# Tuning a minibinder against a YbjN domain-containing protein

The target was a YbjN domain-containing protein from Actinomycetota.

Target sequence: MGAGAASARELDAVAARISDWAERQLKADGMLVAVDHDPEARRWYARMRGEEKAVITVWLTLRERSLHHETQVMPAPEENVEACYEYLLRRNASLIGTRFALGAEDAVYLVGQTPVGEVSDTALDHIVGSAYAYTEECFPTAMSIGYASRFRRPRRGWQP

Starting binder: SYAEYEREKRRERRELVGMAKALLERFKGKNISLIYAETKMEIFSEDLIYFARHNGFNPKNLRKLRRDLDEVMEELRRFFRAR

Predicted starting complex, target first:
Amino acid sequence: MGAGAASARELDAVAARISDWAERQLKADGMLVAVDHDPEARRWYARMRGEEKAVITVWLTLRERSLHHETQVMPAPEENVEACYEYLLRRNASLIGTRFALGAEDAVYLVGQTPVGEVSDTALDHIVGSAYAYTEECFPTAMSIGYASRFRRPRRGWQP
Amino acid sequence: SYAEYEREKRRERRELVGMAKALLERFKGKNISLIYAETKMEIFSEDLIYFARHNGFNPKNLRKLRRDLDEVMEELRRFFRAR
């Protein structure tokens, strides 16, 4: 079961567990401030508010073998692309359960997968907690590298 | 001067809003749901606010930027709800 694809009945049970978890998080006034659910796609959009990044959204997509989870951290870097990717790759070595990767529109995401049979309240808590913590930790630095020109003051007359 | 600052921020704001409008135009060409497009635009809009805050926008100009980005989001909603 854990190694192979889950049946439709098993996926429905896991989907119900995810939805129940989301409702409990929202009622408990926890980390999640909103959850949108697309039943046809078996996808949940869990929103959190960060201190550095105002909106952190975890996309949970339930597939036959795993729950895919991803969080868009920043748009594709505009400049210093090599240095930005190096920073993110070096950070990957210390991340647990998720990793930086390029996704749609070449944006930088935190992505991971949890086997269907391992989806639990604890696993879901770790998924959203990691997405929050790693985004908050890495987003400012990655943005300052990949978007350096947008973060600089006029330099010609004012640089030492 | 303050007048030069306001002109520059208005130009920069139009550039950032233009980026959001370009993203919307790409979404209009895709077979995607309202929820998908709305979520992606929200994330992008907040990143644009982050850029602006760190690129010298004062609170007044940040509010103007957010207002313009909200208008792009409403256009997105109208398009996907009418399809």
């Amino acid at each position: 079961m854990g190694a192979g694809a889950a049946s439709a009945r098993e996926l429905d049970a896991v989907a119900a567990r995810i939805s129940d978890w989301a409702e409990r998080q929202l009622k408990a006034d926890g980390m999640l401030v909103a959850v949108d659910h697309d039943p046809e796609a078996r996808r949940w959009y869990a929103r959190m508010r960060g201190e550095e990044k105002a909106v952190i959204t975890v996309w949970l997509t339930l597939r036959e073998r795993s729950l895919h989870h991803e969080t868009q951290v920043m748009p594709a870097p505009e400049e210093n692309v090599e240095a930005c990717y190096e920073y993110l790759l070096r950070r990957n070595a210390s991340l647990i359960g998720t990793r930086f990767a390029l996704g749609a529109e070449d944006a930088v995401y935190l992505v991971g997968q949890t086997p269907v049979g391992e989806v639990s309240d604890t696993a879901l808590d770790h998924i959203v907690g990691s997405a929050y913590a790693y985004t908050e930790e890495c987003f400012p630095t990655a943005m300052s590298i990949g978007y350096a020109s947008r973060f600089r003051r006029p330099r010609r007359g004012w640089q030492p | 001067s303050y007048a030069e600052y306001e002109r520059e921020k208005r130009r920069e704001r139009r550039e950032l809003v233009g980026m959001a409008k370009a993203l919307l135009e790409r979404f209009k060409g895709k077979n995607i749901s309202l929820i998908y497009a709305e979520t992606k635009m929200e994330i992008f809009s907040e990143d644009l606010i982050y850029f602006a805050r760190h690129n010298g926008f004062n609170p007044k100009n940040l509010r103007k930027l957010r207002r313009d980005l909200d208008e792009v989001m409403e256009e997105l909603r109208r398009f996907f709800r009418a399809r």

Every structure and binding verdict here comes from computation, with no experimental measurement behind it.

## Round 1: Tyr36Glu

The first swap replaced Tyr36, in the binder's second helix, with glutamate. The starting design could not be placed reliably on the target, so the tyrosine had no contacts to go by.

The swap was predicted to boost binding greatly, and this variant became the running best. Glu36 formed a salt bridge with the target's Arg43 and hydrogen bonds to its Tyr45 and Trp59. A flexible acid probably suited this patch better than a bulky ring.

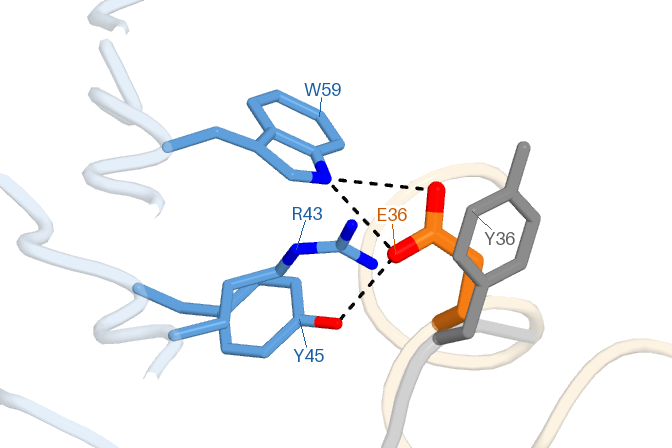
Tyr36Glu beside target Arg43, Tyr45 and Trp59, with the old side chain in gray, the new one in orange and target residues in blue. Only one of the repeated predictions is pictured each time, with dashes for its possible hydrogen bonds; the description keeps to bonds found in a majority of the models.

## Round 2: Glu46Lys

Farther along the second helix, Glu46 rested against the target's Ala54 and Val55. Swapping it for lysine was predicted to diminish binding sharply, so the glutamate stayed.

The variant had no dependable bound arrangement. Contacts with nonpolar residues do not explain a charge preference, though the target's neighboring Lys53 may have repelled the new positive charge.

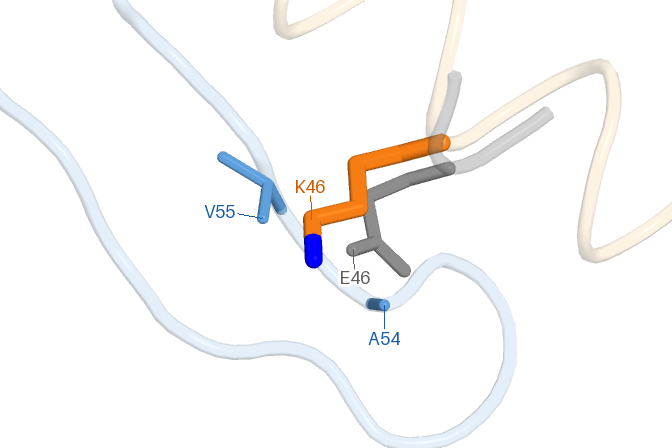
Glu46Lys with target Ala54 and Val55.

## Round 3: Ile35Asp

The binder's Ile35, which lay against the target's Tyr45, became aspartate. Predicted binding diminished steeply, and the swap was dropped.

The binder no longer settled convincingly on the target. A short, charged side chain is costly to remove from water, which likely made it a poor cover for the tyrosine ring.

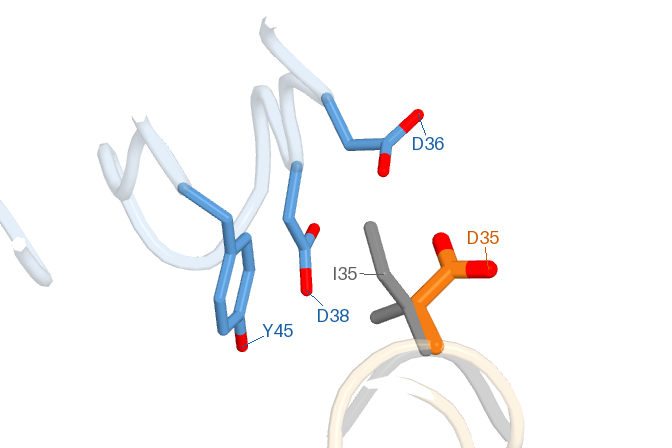
Ile35Asp, laid onto the earlier design's pose, with target Asp36, Asp38 and Tyr45.

## Round 4: Glu36Met and Asn55Gln

This round changed both ends of the second helix. Glu36, the partner of target Arg43, Tyr45 and Trp59, became methionine, while Asn55, which touched target Arg150, became glutamine. Together they were predicted to boost binding greatly, and both entered the running best.

Met36 nestled against the same residues, trading polar bonds for packing. Gln55 kept the Arg150 contact and added a hydrogen bond to it, and the binder's Asp47 now met target Met143. Better coverage of the aromatic rings and glutamine's longer reach are both plausible causes, but neither swap was tested alone.

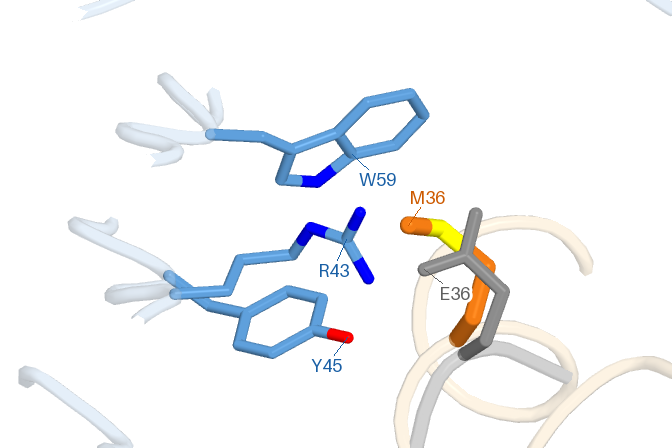
Glu36Met with target Arg43, Tyr45 and Trp59.

## Round 5: His54Gln

His54, late in the second helix, leaned on the target's Phe151. With glutamine there, predicted binding was about the same, and the running best kept histidine.

Gln54 also lay against Phe151, suggesting that this contact did not require a ring.

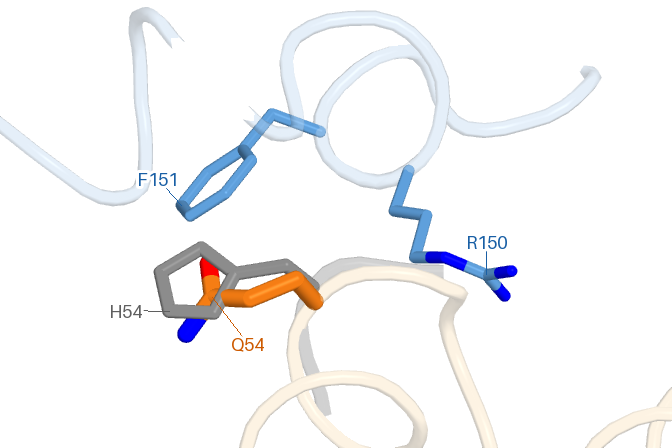
His54Gln with target Arg150 and Phe151.

## Round 6: Gln55Met

The binder's Gln55, which both touched and hydrogen-bonded to target Arg150, was swapped for methionine. Predicted binding held roughly steady, and Gln55 remained.

Met55 kept the packing without the hydrogen bond. That bond may have been worth little, or extra nonpolar contact may have made up for it.

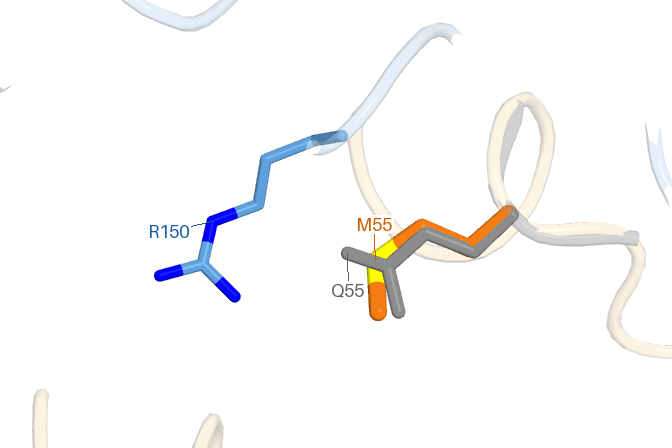
Gln55Met with target Arg150.

## Round 7: Ile35Leu and Gln55Lys

Ile35, next to target Tyr45, became leucine, and Gln55, bonded to target Arg150, became lysine. The pair was predicted to diminish binding severely, and neither was kept.

The binder shifted on the target. Leu35 touched target Asp36 and Tyr45, but Lys55 found no lasting partner. The binder's Glu46 also lost target Ala54, and its Asp47 lost target Met143. Repulsion between lysine and Arg150 is a reasonable suspect, although leucine's different shape could have contributed.

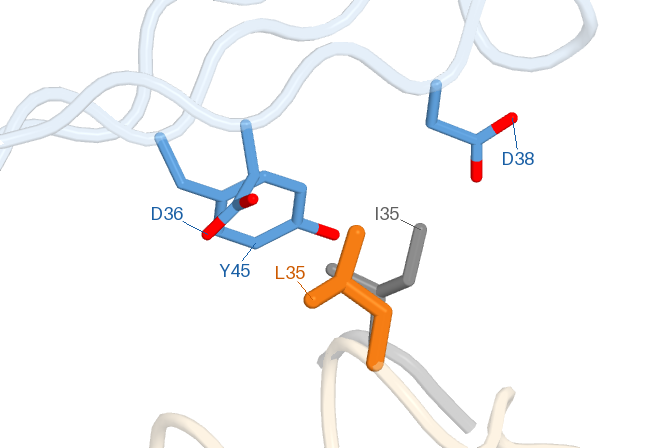
Ile35Leu with target Asp36, Asp38 and Tyr45.

## Round 8: Thr39Ile

Thr39, in the second helix, sat over the target's strand residues Tyr45, Thr57 and Trp59. Isoleucine in its place left predicted binding essentially unchanged, so threonine stayed.

Ile39 met the same residues. Both side chains branch close to the backbone, so shape may have mattered more here than polarity.

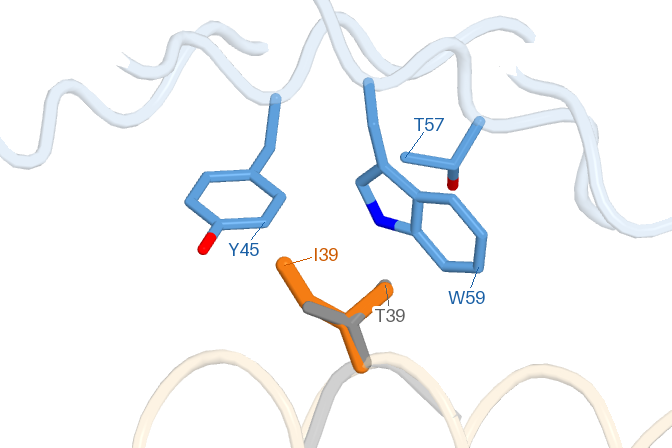
Thr39Ile with target Tyr45, Thr57 and Trp59.

## Round 9: Ser1His and Met36Val

Ser1, at the binder's tip with no stable target contact, became histidine. Met36, lying across target Arg43, Tyr45 and Trp59, became valine. Predicted binding was greatly diminished, and both swaps were discarded.

His1 found no steady partner either, while Val36 reached only Trp59. The binder's Thr39 lost target Tyr45 and Thr57, and its Met19 lost target Arg150. Valine was probably too short to span the patch as methionine and glutamate had, though the paired swap prevents firm blame.

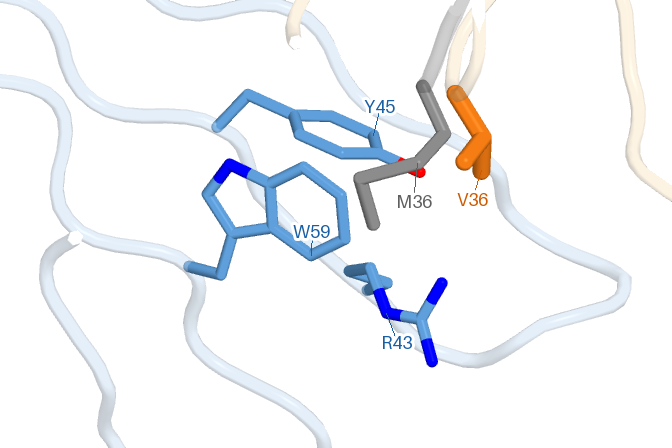
Met36Val with target Arg43, Tyr45 and Trp59.

## Round 10: Lys9Ser and Met19Ile

In the binder's first helix, Lys9 had no persistent target contact and Met19 touched target Arg150. Changing them to serine and isoleucine, respectively, was predicted to diminish binding heavily. The running best stood.

No trustworthy placement emerged. Branched isoleucine may have fitted poorly where methionine lay, or serine may have weakened the helix. The two effects could not be separated.

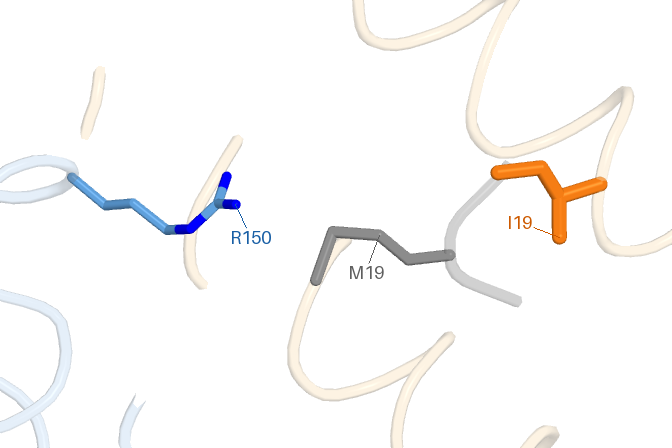
Met19Ile, laid onto the earlier design's pose, with target Arg150.

## Round 11: Ile43Met

Midway along the second helix, Ile43 only grazed the target's Lys53, Val55, Thr57, Trp59 and Gln72. A swap to methionine was predicted to diminish binding, and isoleucine was retained.

Met43 actually made firmer contact with Val55, Trp59 and Gln72, so the contacts do not explain the loss.

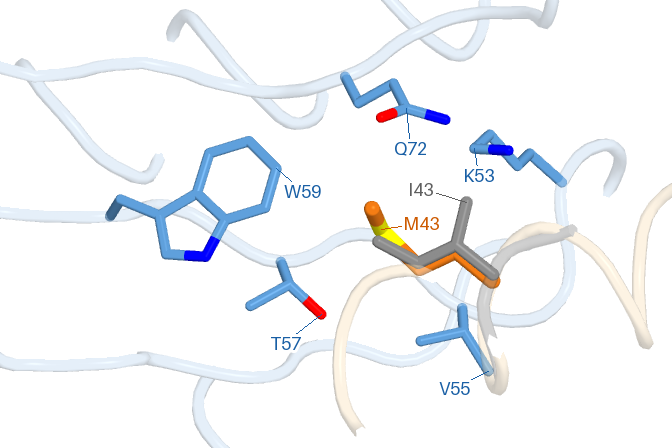
Ile43Met with target Lys53, Val55, Thr57, Trp59 and Gln72.

## Round 12: Phe51Tyr

The binder's Phe51, pressed against Met143, Tyr147 and Arg150 on a target helix, became tyrosine. The swap greatly diminished predicted binding and was set aside.

The variant could not be positioned with any certainty. Tyrosine adds only a hydroxyl, which suggests that the site lacked room for it or could not satisfy a buried polar group.

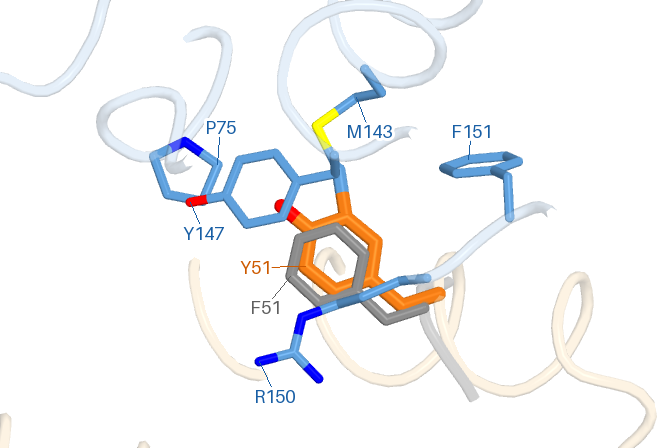
Phe51Tyr with target Pro75, Met143, Tyr147, Arg150 and Phe151.

## Round 13: His54Arg

Arginine replaced His54, the binder residue resting on target Phe151. Predicted binding hardly moved, and the running best was unchanged.

Arg54 preserved the Phe151 contact, probably because arginine too can lie along an aromatic ring.

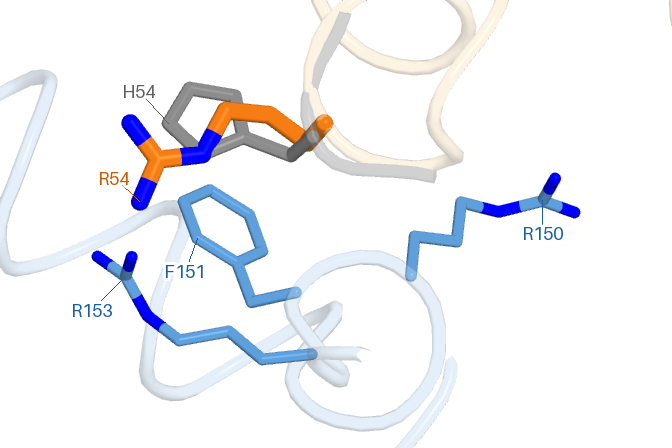
His54Arg with target Arg150, Phe151 and Arg153.

## Round 14: Phe51Leu

The binder's Phe51, still against target Met143, Tyr147 and Arg150, became leucine. This was predicted to boost binding, making the variant the running best.

Leu51 kept those partners. Elsewhere, the binder's Leu23 gained contact with target Glu105, its Asp47 moved from target Met143 to Phe139, and its Met19 left target Arg150. A smaller nonpolar side chain may have let the binder seat more comfortably, consistent with the larger tyrosine faring badly. The Met19 contact was apparently dispensable.

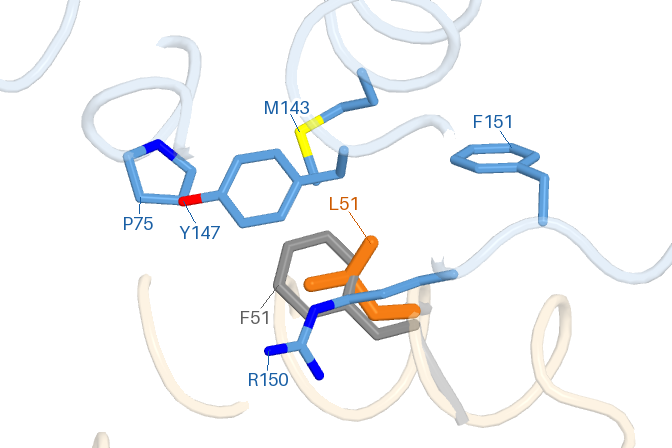
Phe51Leu with target Pro75, Met143, Tyr147, Arg150 and Phe151.

## Round 15: His54Trp

The binder's His54 now touched target Phe151 and shared a backbone hydrogen bond with target Arg152. Swapping in tryptophan left predicted binding about level, so histidine stayed.

Trp54 kept both interactions. The binder's Leu51 gained contact with Phe151, and its Glu12 formed a salt bridge with Arg152, but its Lys9 also came near that positively charged arginine. These effects may have canceled out.

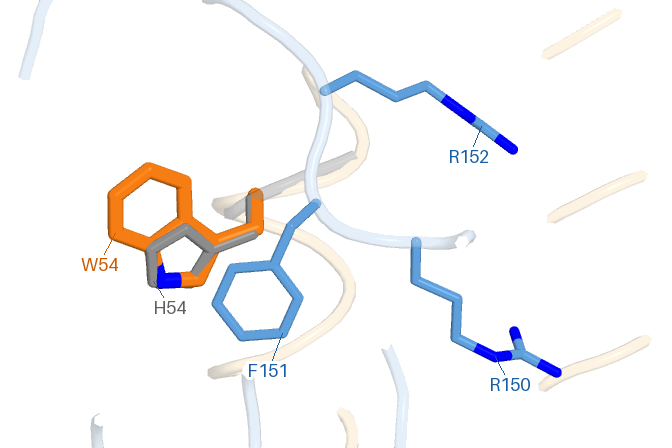
His54Trp with target Arg150, Phe151 and Arg152.

## What this target wants from a binder

The best design overall came from round 14. It carried Tyr36Met, Phe51Leu and Asn55Gln relative to the start, a combination predicted to boost binding greatly, and its interface was modelled with confidence.

Final binder: SYAEYEREKRRERRELVGMAKALLERFKGKNISLIMAETKMEIFSEDLIYLARHQGFNPKNLRKLRRDLDEVMEELRRFFRAR

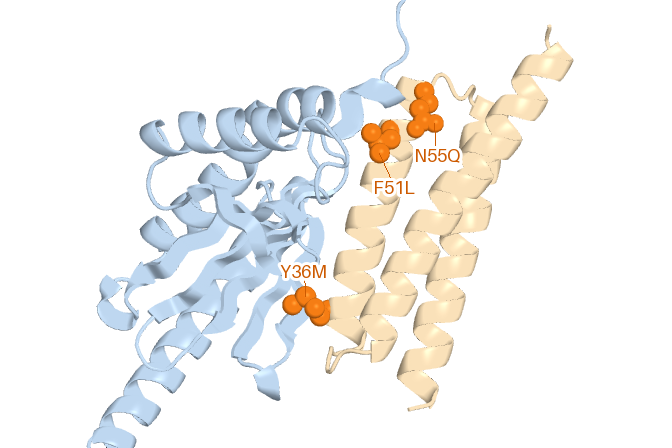
The final complex, with the target in pale blue, the binder in pale orange and side chains that differ from the start as orange spheres.

The binder's second helix carried most of the interface. At the target patch around Tyr45 and Trp59, the predictions favored hydrophobic isoleucine at binder position 35 and a long, flexible side chain at 36, with methionine in the best design. Position 39 accepted threonine or isoleucine, while 43 preferred isoleucine to methionine.

Against target Met143, Tyr147 and Arg150, they favored a modest nonpolar side chain at binder position 51, with leucine ahead of phenylalanine. Position 55 accepted glutamine or methionine, and 54 tolerated every residue tried.

Salt bridges accompanied this packing: binder Glu15 with target Arg150, binder Glu42 with target Arg47, binder Asp47 with target Lys53, and binder Lys30 and Lys40 with target Glu105. None of these residues was varied, so their individual worth is untested.

The predictions argued against aspartate at binder position 35, tyrosine at 36 or 51, and lysine in place of Glu46. Val36, Lys55 and Ile19 also deserve caution, although each was seen only alongside another swap.